The target was Prp, a bacterial cysteine protease that trims a ribosomal protein. The site was a mostly helical surface bordered by loops, and the binder, an 85-residue minibinder, met it with its first and third helices.

Target sequence: MIKYEFKKVKTIVELTVSGHANYKKHGEDIVCASVSTALILSANLIERMGYIKHIELEVNDGYFYLKVHQSSEVVEQVLINLVETLIELEQQYPKYIKNQKEG

Starting binder sequence: SKTIKIFGEMKDAALNILDNFANSKDSPAKAERKALKAIDKTFARLEKAVKKAAGQGDTEEDAKKGLIVVRAIKNLLNTFITLLA

Predicted starting complex, target first:
Amino acid sequence: MIKYEFKKVKTIVELTVSGHANYKKHGEDIVCASVSTALILSANLIERMGYIKHIELEVNDGYFYLKVHQSSEVVEQVLINLVETLIELEQQYPKYIKNQKEG
Amino acid sequence: SKTIKIFGEMKDAALNILDNFANSKDSPAKAERKALKAIDKTFARLEKAVKKAAGQGDTEEDAKKGLIVVRAIKNLLNTFITLLA
């Protein structure tokens, strides 16, 4: 299962994504591929636009963490779109992607 | 399945479009126009492939979900290119 959790004050200030979907075997897992694509594109964009110093970013196998230190329109919009994408992917694969905010 | 293969193509194409845009030596406006055209062309092809997959061995439900995912990634990429402009 892929688990994601985000913290929103006025804007999204923190995102954690962890785990593996285990939908199919590695290399054929459409759910993992979809989530990793969204995460990689978002992180790549923030870096290429020169906002890497505005965030704290950790990427490991099965773990993605992003914390906002300095808000900006670019970082805010990227994170809004990333979280919206994760929500849409969860709606398509509800058994394999979960928002962990709910206890 | 054919939808899984299409998602692999989508990932590679999306990253390639972003890399071409980021490394472009064109003016910002020209680079944006080229990137948006590449997104439209590439994702139109991917959507057609997903729709066709339903008739070639994938379930209709898997193809429907695949189309929604392809459109979500397209929208994400379009937003990213626009933010860079």

All structures and binding effects described here were predicted by computation, not measured. Each variant was made from the parent sequence, meaning the best binder up to that point, and compared with it. Substitutions always refer to the binder.

## Variant 1: A22D+K65G

A22D+K65G rendered the binder far more potent in its predicted binding. In helix 1, A22 had lacked a steady partner, whereas D22 formed a salt bridge with target R48. In helix 3, K65 had rested against target Q92 and Y93, while G65 hydrogen-bonded to Y93 through its backbone, as binder E61 now did too. Removing the lysine may have let the helix settle closer, but the two substitutions were not separated. Both were carried forward.

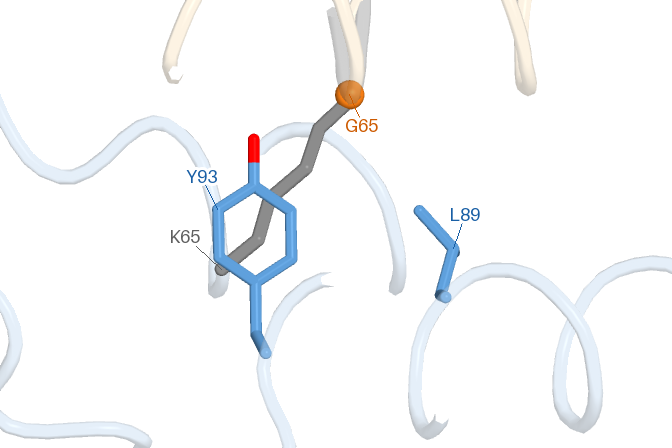
K65G near target L89 and Y93, with the old binder laid onto the new pose, the old side chain in gray, the new residue in orange and target residues in blue. Only one of the repeated predictions is pictured each time, with dashes for its possible hydrogen bonds; the description keeps to bonds found in a majority of the models.

## Variant 2: K64R

Once K64R was introduced, the predicted interaction persisted essentially unaltered. Lysine and arginine, both long and positive, lay against target Q92 from this helix 3 position. The parent sequence was kept.

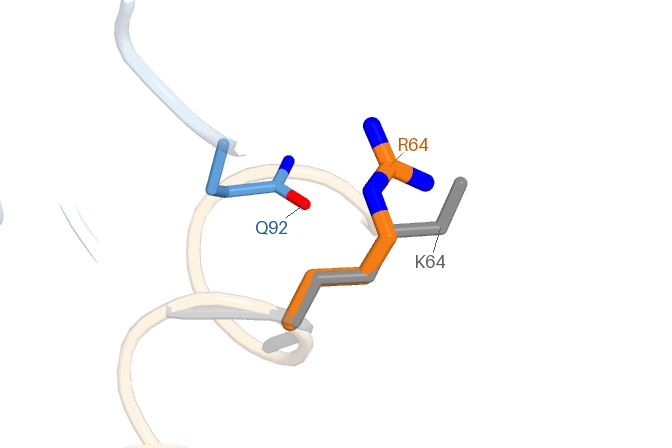
K64R beside target Q92.

## Variant 3: D62M+T79S

Under D62M+T79S, computed binding was about the same. In helix 3, M62 still touched target I30 but gave up the aspartate's hydrogen bond to target Y23 and salt bridge with K24. The smaller S79 only grazed target Q77, where threonine had made fuller contact. These interactions seemed dispensable, and neither substitution was retained.

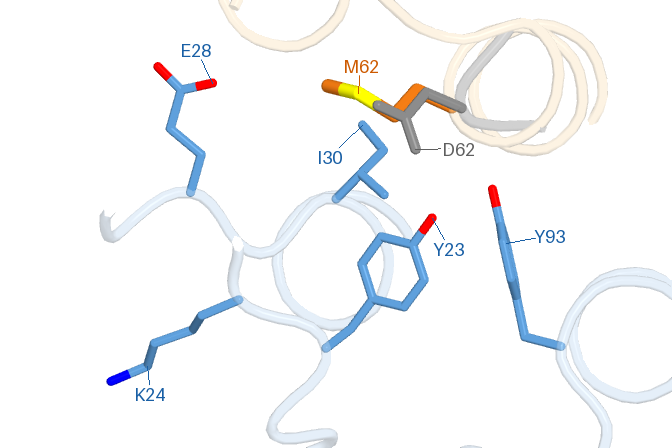
D62M among target Y23, K24, E28, I30 and Y93.

## Variant 4: V69N+L83H

V69N+L83H, applied to helix 3, yielded a binder predicted to be looser. V69 had nestled against target S34, T37 and L89; asparagine gained a hydrogen bond to the S34 backbone but lost L89. L83 had met target E73 and V74, while histidine only brushed E73. Lost nonpolar contact at either position could explain the decline, and the pair was dropped.

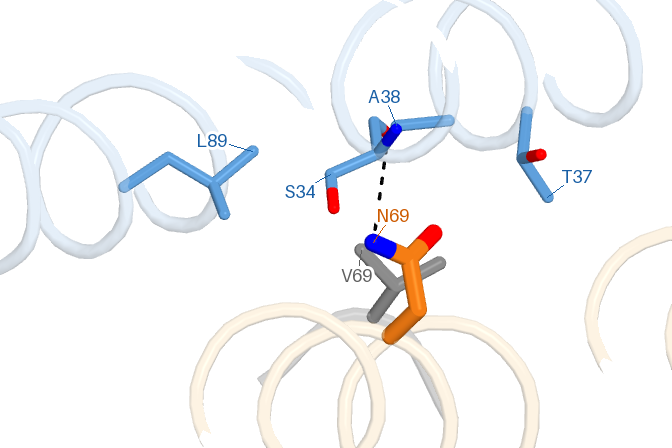
V69N with target S34, T37, A38 and L89.

## Variant 5: G65S+I68M

Carrying G65S+I68M, the modelled complex appeared less stable than that of the parent sequence. S65 touched and hydrogen-bonded to target Y93, and M68 kept the isoleucine's partners, target E88, L89 and Q92. However, binder V69 lost target L89, and binder L18 lost target R48. The pair may have disturbed the seating of the helices, and it was not retained.

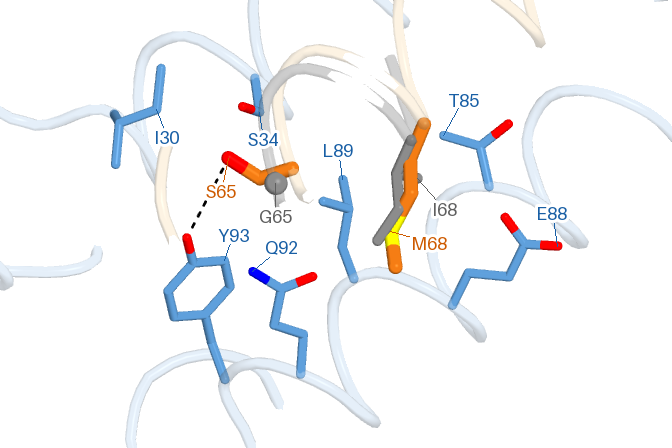
G65S+I68M with target residues including E88, L89, Q92 and Y93.

## Variant 6: D22L

The D22L variant, set against the parent sequence, was a stronger predicted binder. Leucine replaced the salt bridge to target R48 with packing against the same residue. Binder D19 also settled against that arginine, and binder L15 reached target L41. Arginine has a hydrocarbon stem as well as a charged tip, and covering it may have been worth more than an exposed charge pair. D22L was carried forward.

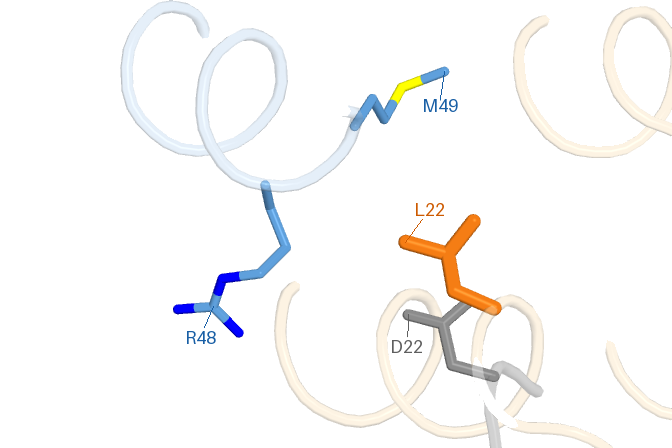
D22L beside target R48 and M49.

## Variant 7: F7I+D62M

F7I+D62M rendered the binder less potent in the prediction. The ring of F7 in helix 1 had spanned target I30, A33, S34 and T37, but isoleucine reached only T37. M62 again forfeited the salt bridge with target K24. Since D62M had been tolerated in variant 3, losing the broad aromatic face was the likelier cause, although F7I was not tested alone. Neither was kept.

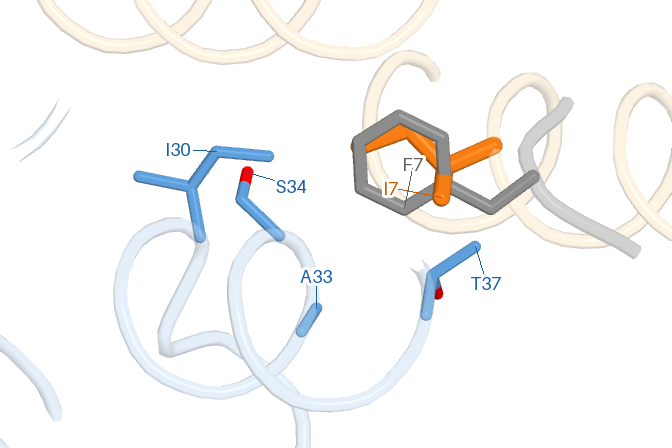
F7I facing target I30, A33, S34 and T37.

## Variant 8: G66H

Once G66H was introduced, the computed interaction weakened. G66 in helix 3 had only skimmed target S34. Histidine reached target I30, but binder I4 lost its own contact there, and binder L22 left target R48. The ring may have crowded the place where both binder helices approached target I30. Glycine stayed.

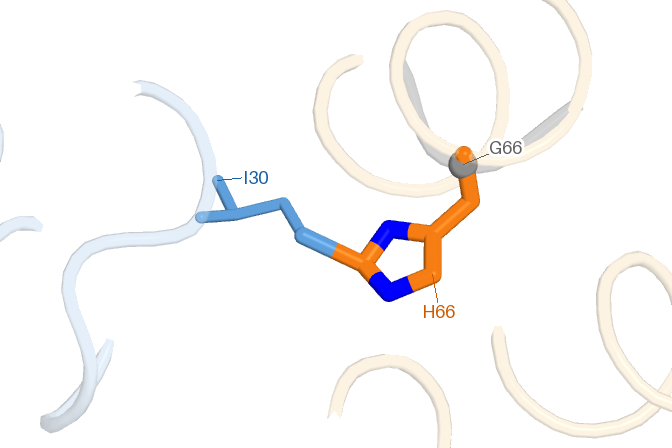
G66H next to target I30.

## Variant 9: G65A

Under G65A, predicted binding was essentially unaffected. Alanine leaned on target Y93 in place of the glycine's backbone hydrogen bond. Binder E61 and D62 gained hydrogen bonds to target Q92 and Y93, respectively, while binder I68 and V69 lost some packing. These changes may have balanced out, and the parent sequence stood.

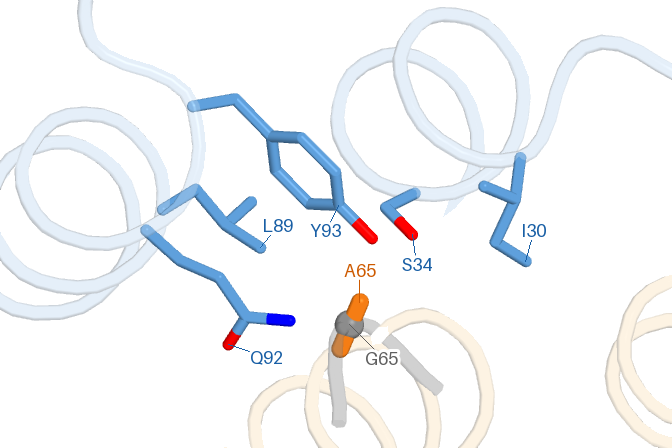
G65A among target I30, S34, L89, Q92 and Y93.

## Variant 10: G66T+L76M

G66T+L76M yielded a looser binder in the model. T66 made only glancing contact with target I30 and S34. M76, further along helix 3, kept target V78 and N81 and added S42 and L45. The contacts did not explain the decline, although the G66H result suggested that position 66 had little room for a side chain. Both were discarded.

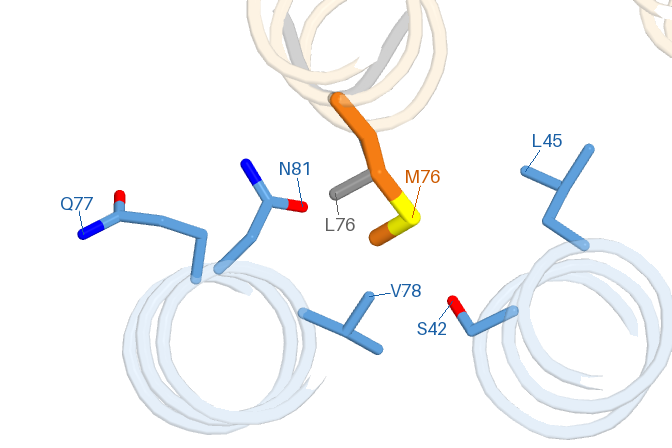
L76M with target S42, L45, Q77, V78 and N81.

## Variant 11: A14I

Carrying A14I, the predicted complex appeared less stable. Isoleucine in helix 1 pressed against target L41, which alanine had scarcely reached. Yet binder L15 lost that same leucine, and binder D19 and L22 lost their packing against target R48. The bulkier, branched residue may have propped the helix away from the surface. Alanine was kept.

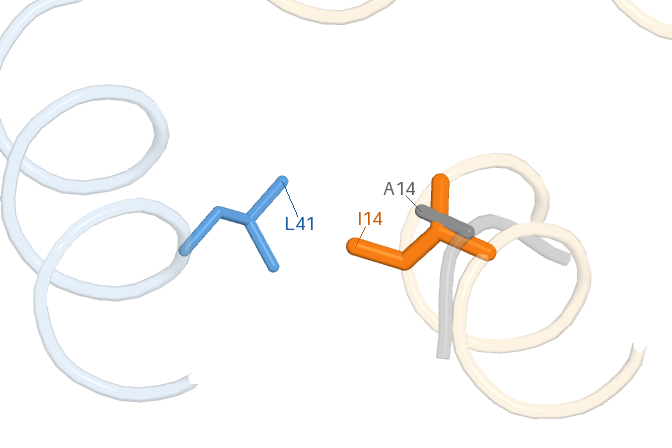
A14I beside target L41.

## Variant 12: F80I+L83E

Set against the parent sequence, F80I+L83E was predicted to be a stronger binder. Near the end of helix 3, I80 kept the phenylalanine's contacts with target L45, M49 and V78 but lost V74. L83 had touched target E73 and Q77; E83 touched E73 and V74, bringing like charges together. Binder A14 also gained contact with target L41. Isoleucine may have fitted the nonpolar patch more comfortably, but the contacts did not clearly explain the gain. Both substitutions were carried forward.

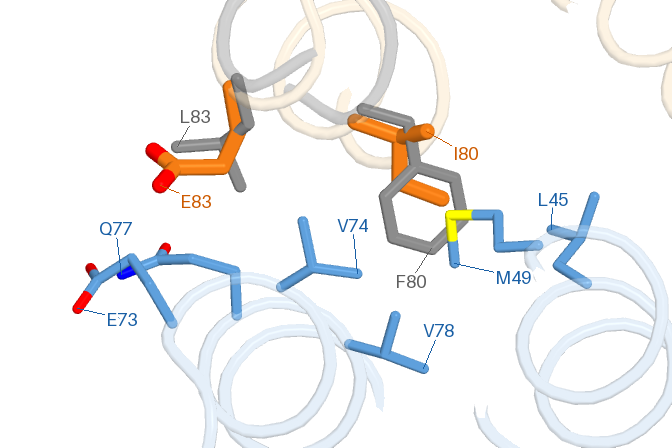
F80I+L83E with target L45, M49, E73, V74, Q77 and V78.

## Variant 13: D19Q

D19Q rendered the binder neither more nor less potent in the prediction. In helix 1, the aspartate's packing and salt bridge with target R48 gave way to a hydrogen bond from glutamine. A neutral polar partner apparently sufficed. The parent sequence was unchanged.

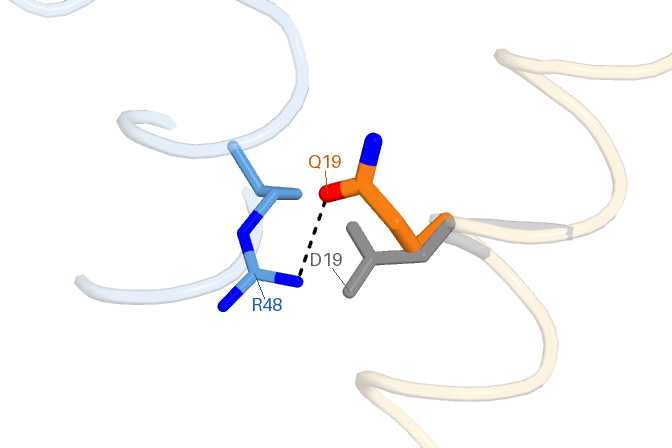
D19Q beside target R48.

## Variant 14: L22D+L84F

Once L22D+L84F was introduced, the modelled interaction weakened. D22 restored the salt bridge with target R48, while F84 exchanged the leucine's contact with target M49 for E73, V74 and Q77. Binder K11, A14 and L15 all lost target L41. The result agreed with the earlier preference for leucine at position 22, leaving the effect of L84F uncertain. Neither was retained.

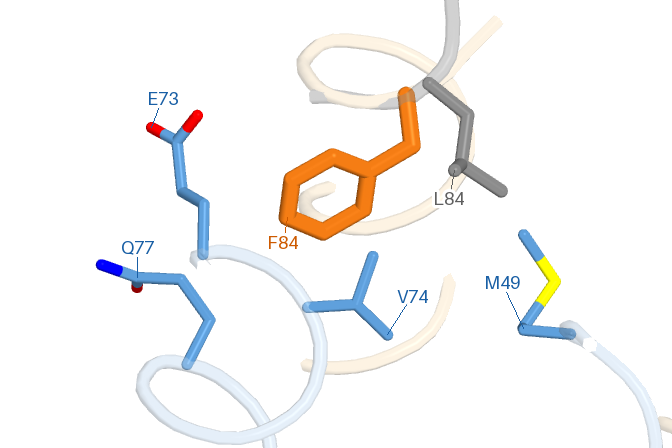
L84F among target M49, E73, V74 and Q77.

## Variant 15: D19E+A72H

Under D19E+A72H, expected binding was about the same. E19 preserved the salt bridge with target R48. In helix 3, H72 kept the alanine's backbone hydrogen bond to target N81 and contact with T85, adding contact with target E84 and hydrogen bonds to T85 and E88. The new bonds may only have repaid the cost of displacing water. The pair was not adopted.

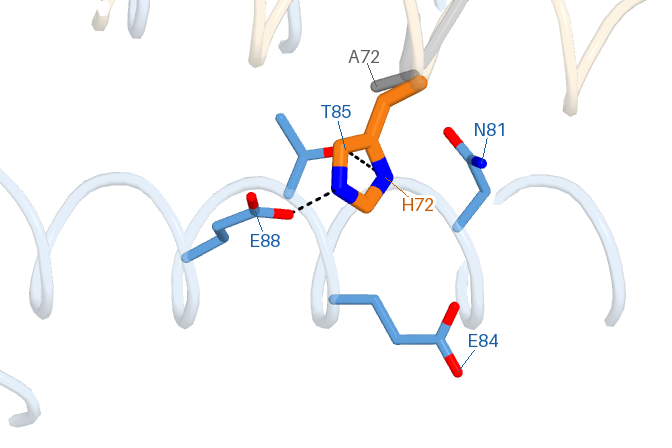
A72H with target N81, E84, T85 and E88.

## Variant 16: L76K+E83L

L76K+E83L yielded a binder predicted to be equivalent to the parent sequence. K76 kept the leucine's contacts with target L45, V78 and N81, and hydrogen-bonded to target S42, N81 and the V78 backbone, perhaps compensating for a charge in a partly nonpolar setting. L83 removed the like-charge pairing with target E73 and regained Q77. With no net benefit, neither was kept.

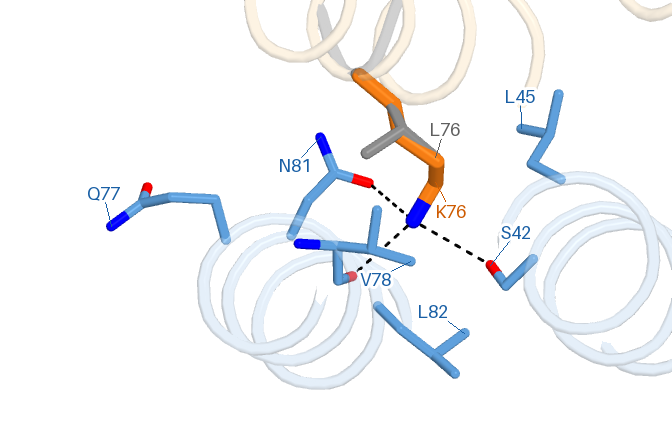
L76K among target S42, L45, Q77, V78, N81 and L82.

## Variant 17: G65M+I68K

Carrying G65M+I68K, the computed complex appeared as stable as that of the parent sequence. M65 traded the glycine's backbone hydrogen bond for contact with target I30, V31, S34, L89 and Y93. K68 still lay along target E88 and L89 and now hydrogen-bonded to Q92. Position 65 could therefore apparently hold a large, flexible nonpolar residue, at least in this pairing. The parent sequence stood.

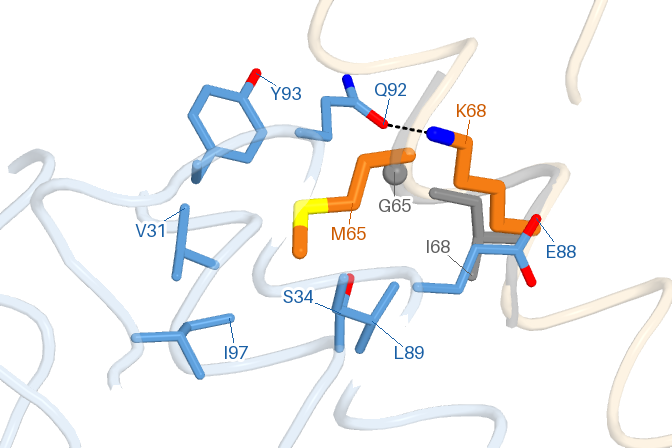
G65M+I68K with target residues including V31, S34, E88, L89, Q92 and Y93.

## Variant 18: E61Y+I73V

The E61Y+I73V variant was an equivalent binder by prediction. Y61 lost the glutamate's hydrogen bond to target Q92 but reached target Y23 and kept the backbone bond to Y93, which needs no particular side chain. The shorter V73 still touched target L41, as isoleucine had. Both helix 3 positions seemed tolerant, and neither substitution was retained.

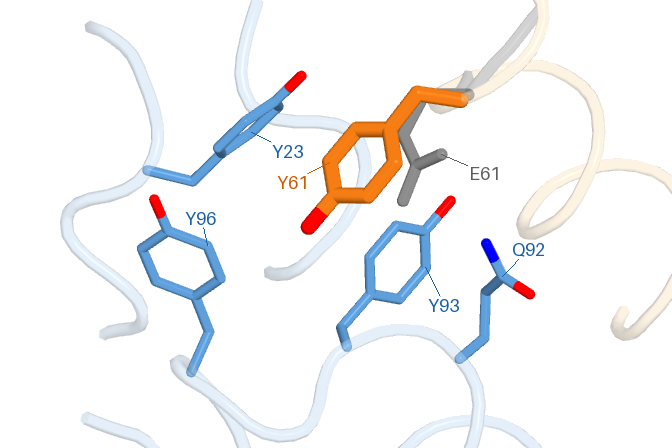
E61Y near target Y23, Q92, Y93 and Y96.

## Variant 19: K11V+L76I

K11V+L76I left the binder's predicted potency about where it was. V11 in helix 1 touched target L41 as lysine had, and I76 added target Q77 to the leucine's partners. Binder L22 shifted from target R48 to M49, while binder L18 and D19 lost some packing. Similar nonpolar coverage may explain the tie, and the parent sequence was kept.

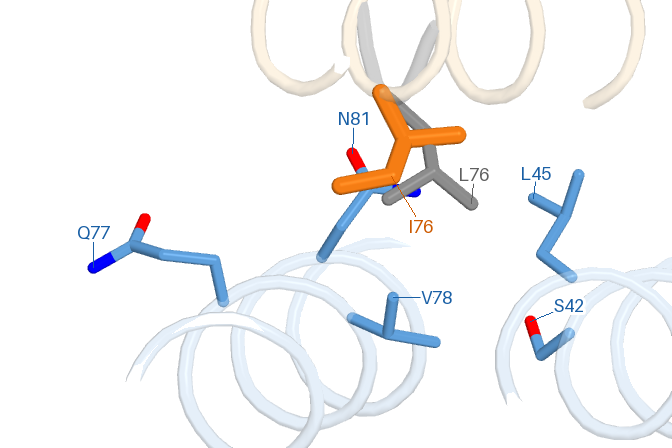
L76I with target S42, L45, Q77, V78 and N81.

## The best design and what the predictions favored

The best design was variant 12, which differed from the start by A22L+K65G+F80I+L83E and was predicted to bind far better.

Final binder sequence: SKTIKIFGEMKDAALNILDNFLNSKDSPAKAERKALKAIDKTFARLEKAVKKAAGQGDTEEDAKGGLIVVRAIKNLLNTIITELA

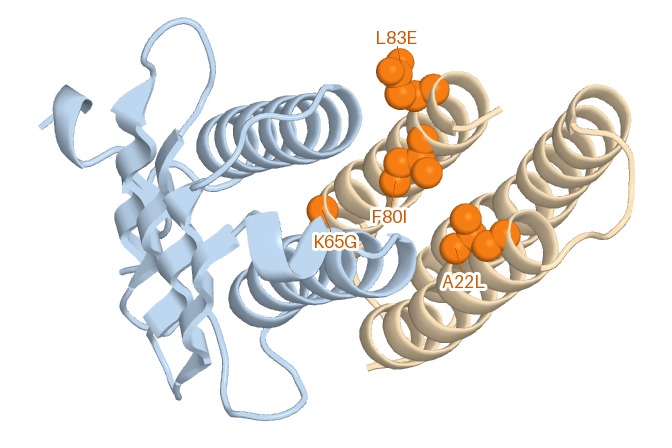
The final complex, with the target in pale blue, the binder in pale orange and side chains that differ from the start as orange spheres.

The predictions favored close nonpolar packing along both binder helices. On helix 1, this meant an aromatic F7 across target I30 to T37, a small A14 beside target L41, and leucines at 15, 18 and 22 along target L41, L45 and R48. Leucine outperformed aspartate at 22, while position 19 accepted acidic or neutral polar partners for target R48.

On helix 3, they favored glycine or alanine at 65 near target Y93, with methionine tolerated alongside I68K, and glycine at 66. Binder I68 and V69 covered target L89, while L76 and I80 covered target L45 and V78, although I80 was only introduced together with E83. Position 76 accepted leucine or, in paired substitutions, isoleucine or lysine, all of which supply hydrocarbon surface.

The predictions disfavored added bulk at binder positions 14 and 66 and, less certainly, removing the ring at 7 or making 69 polar. Extra hydrogen bonds and salt bridges brought no dependable gain, so the favored side chains were those that fitted the surface without displacing their neighbours.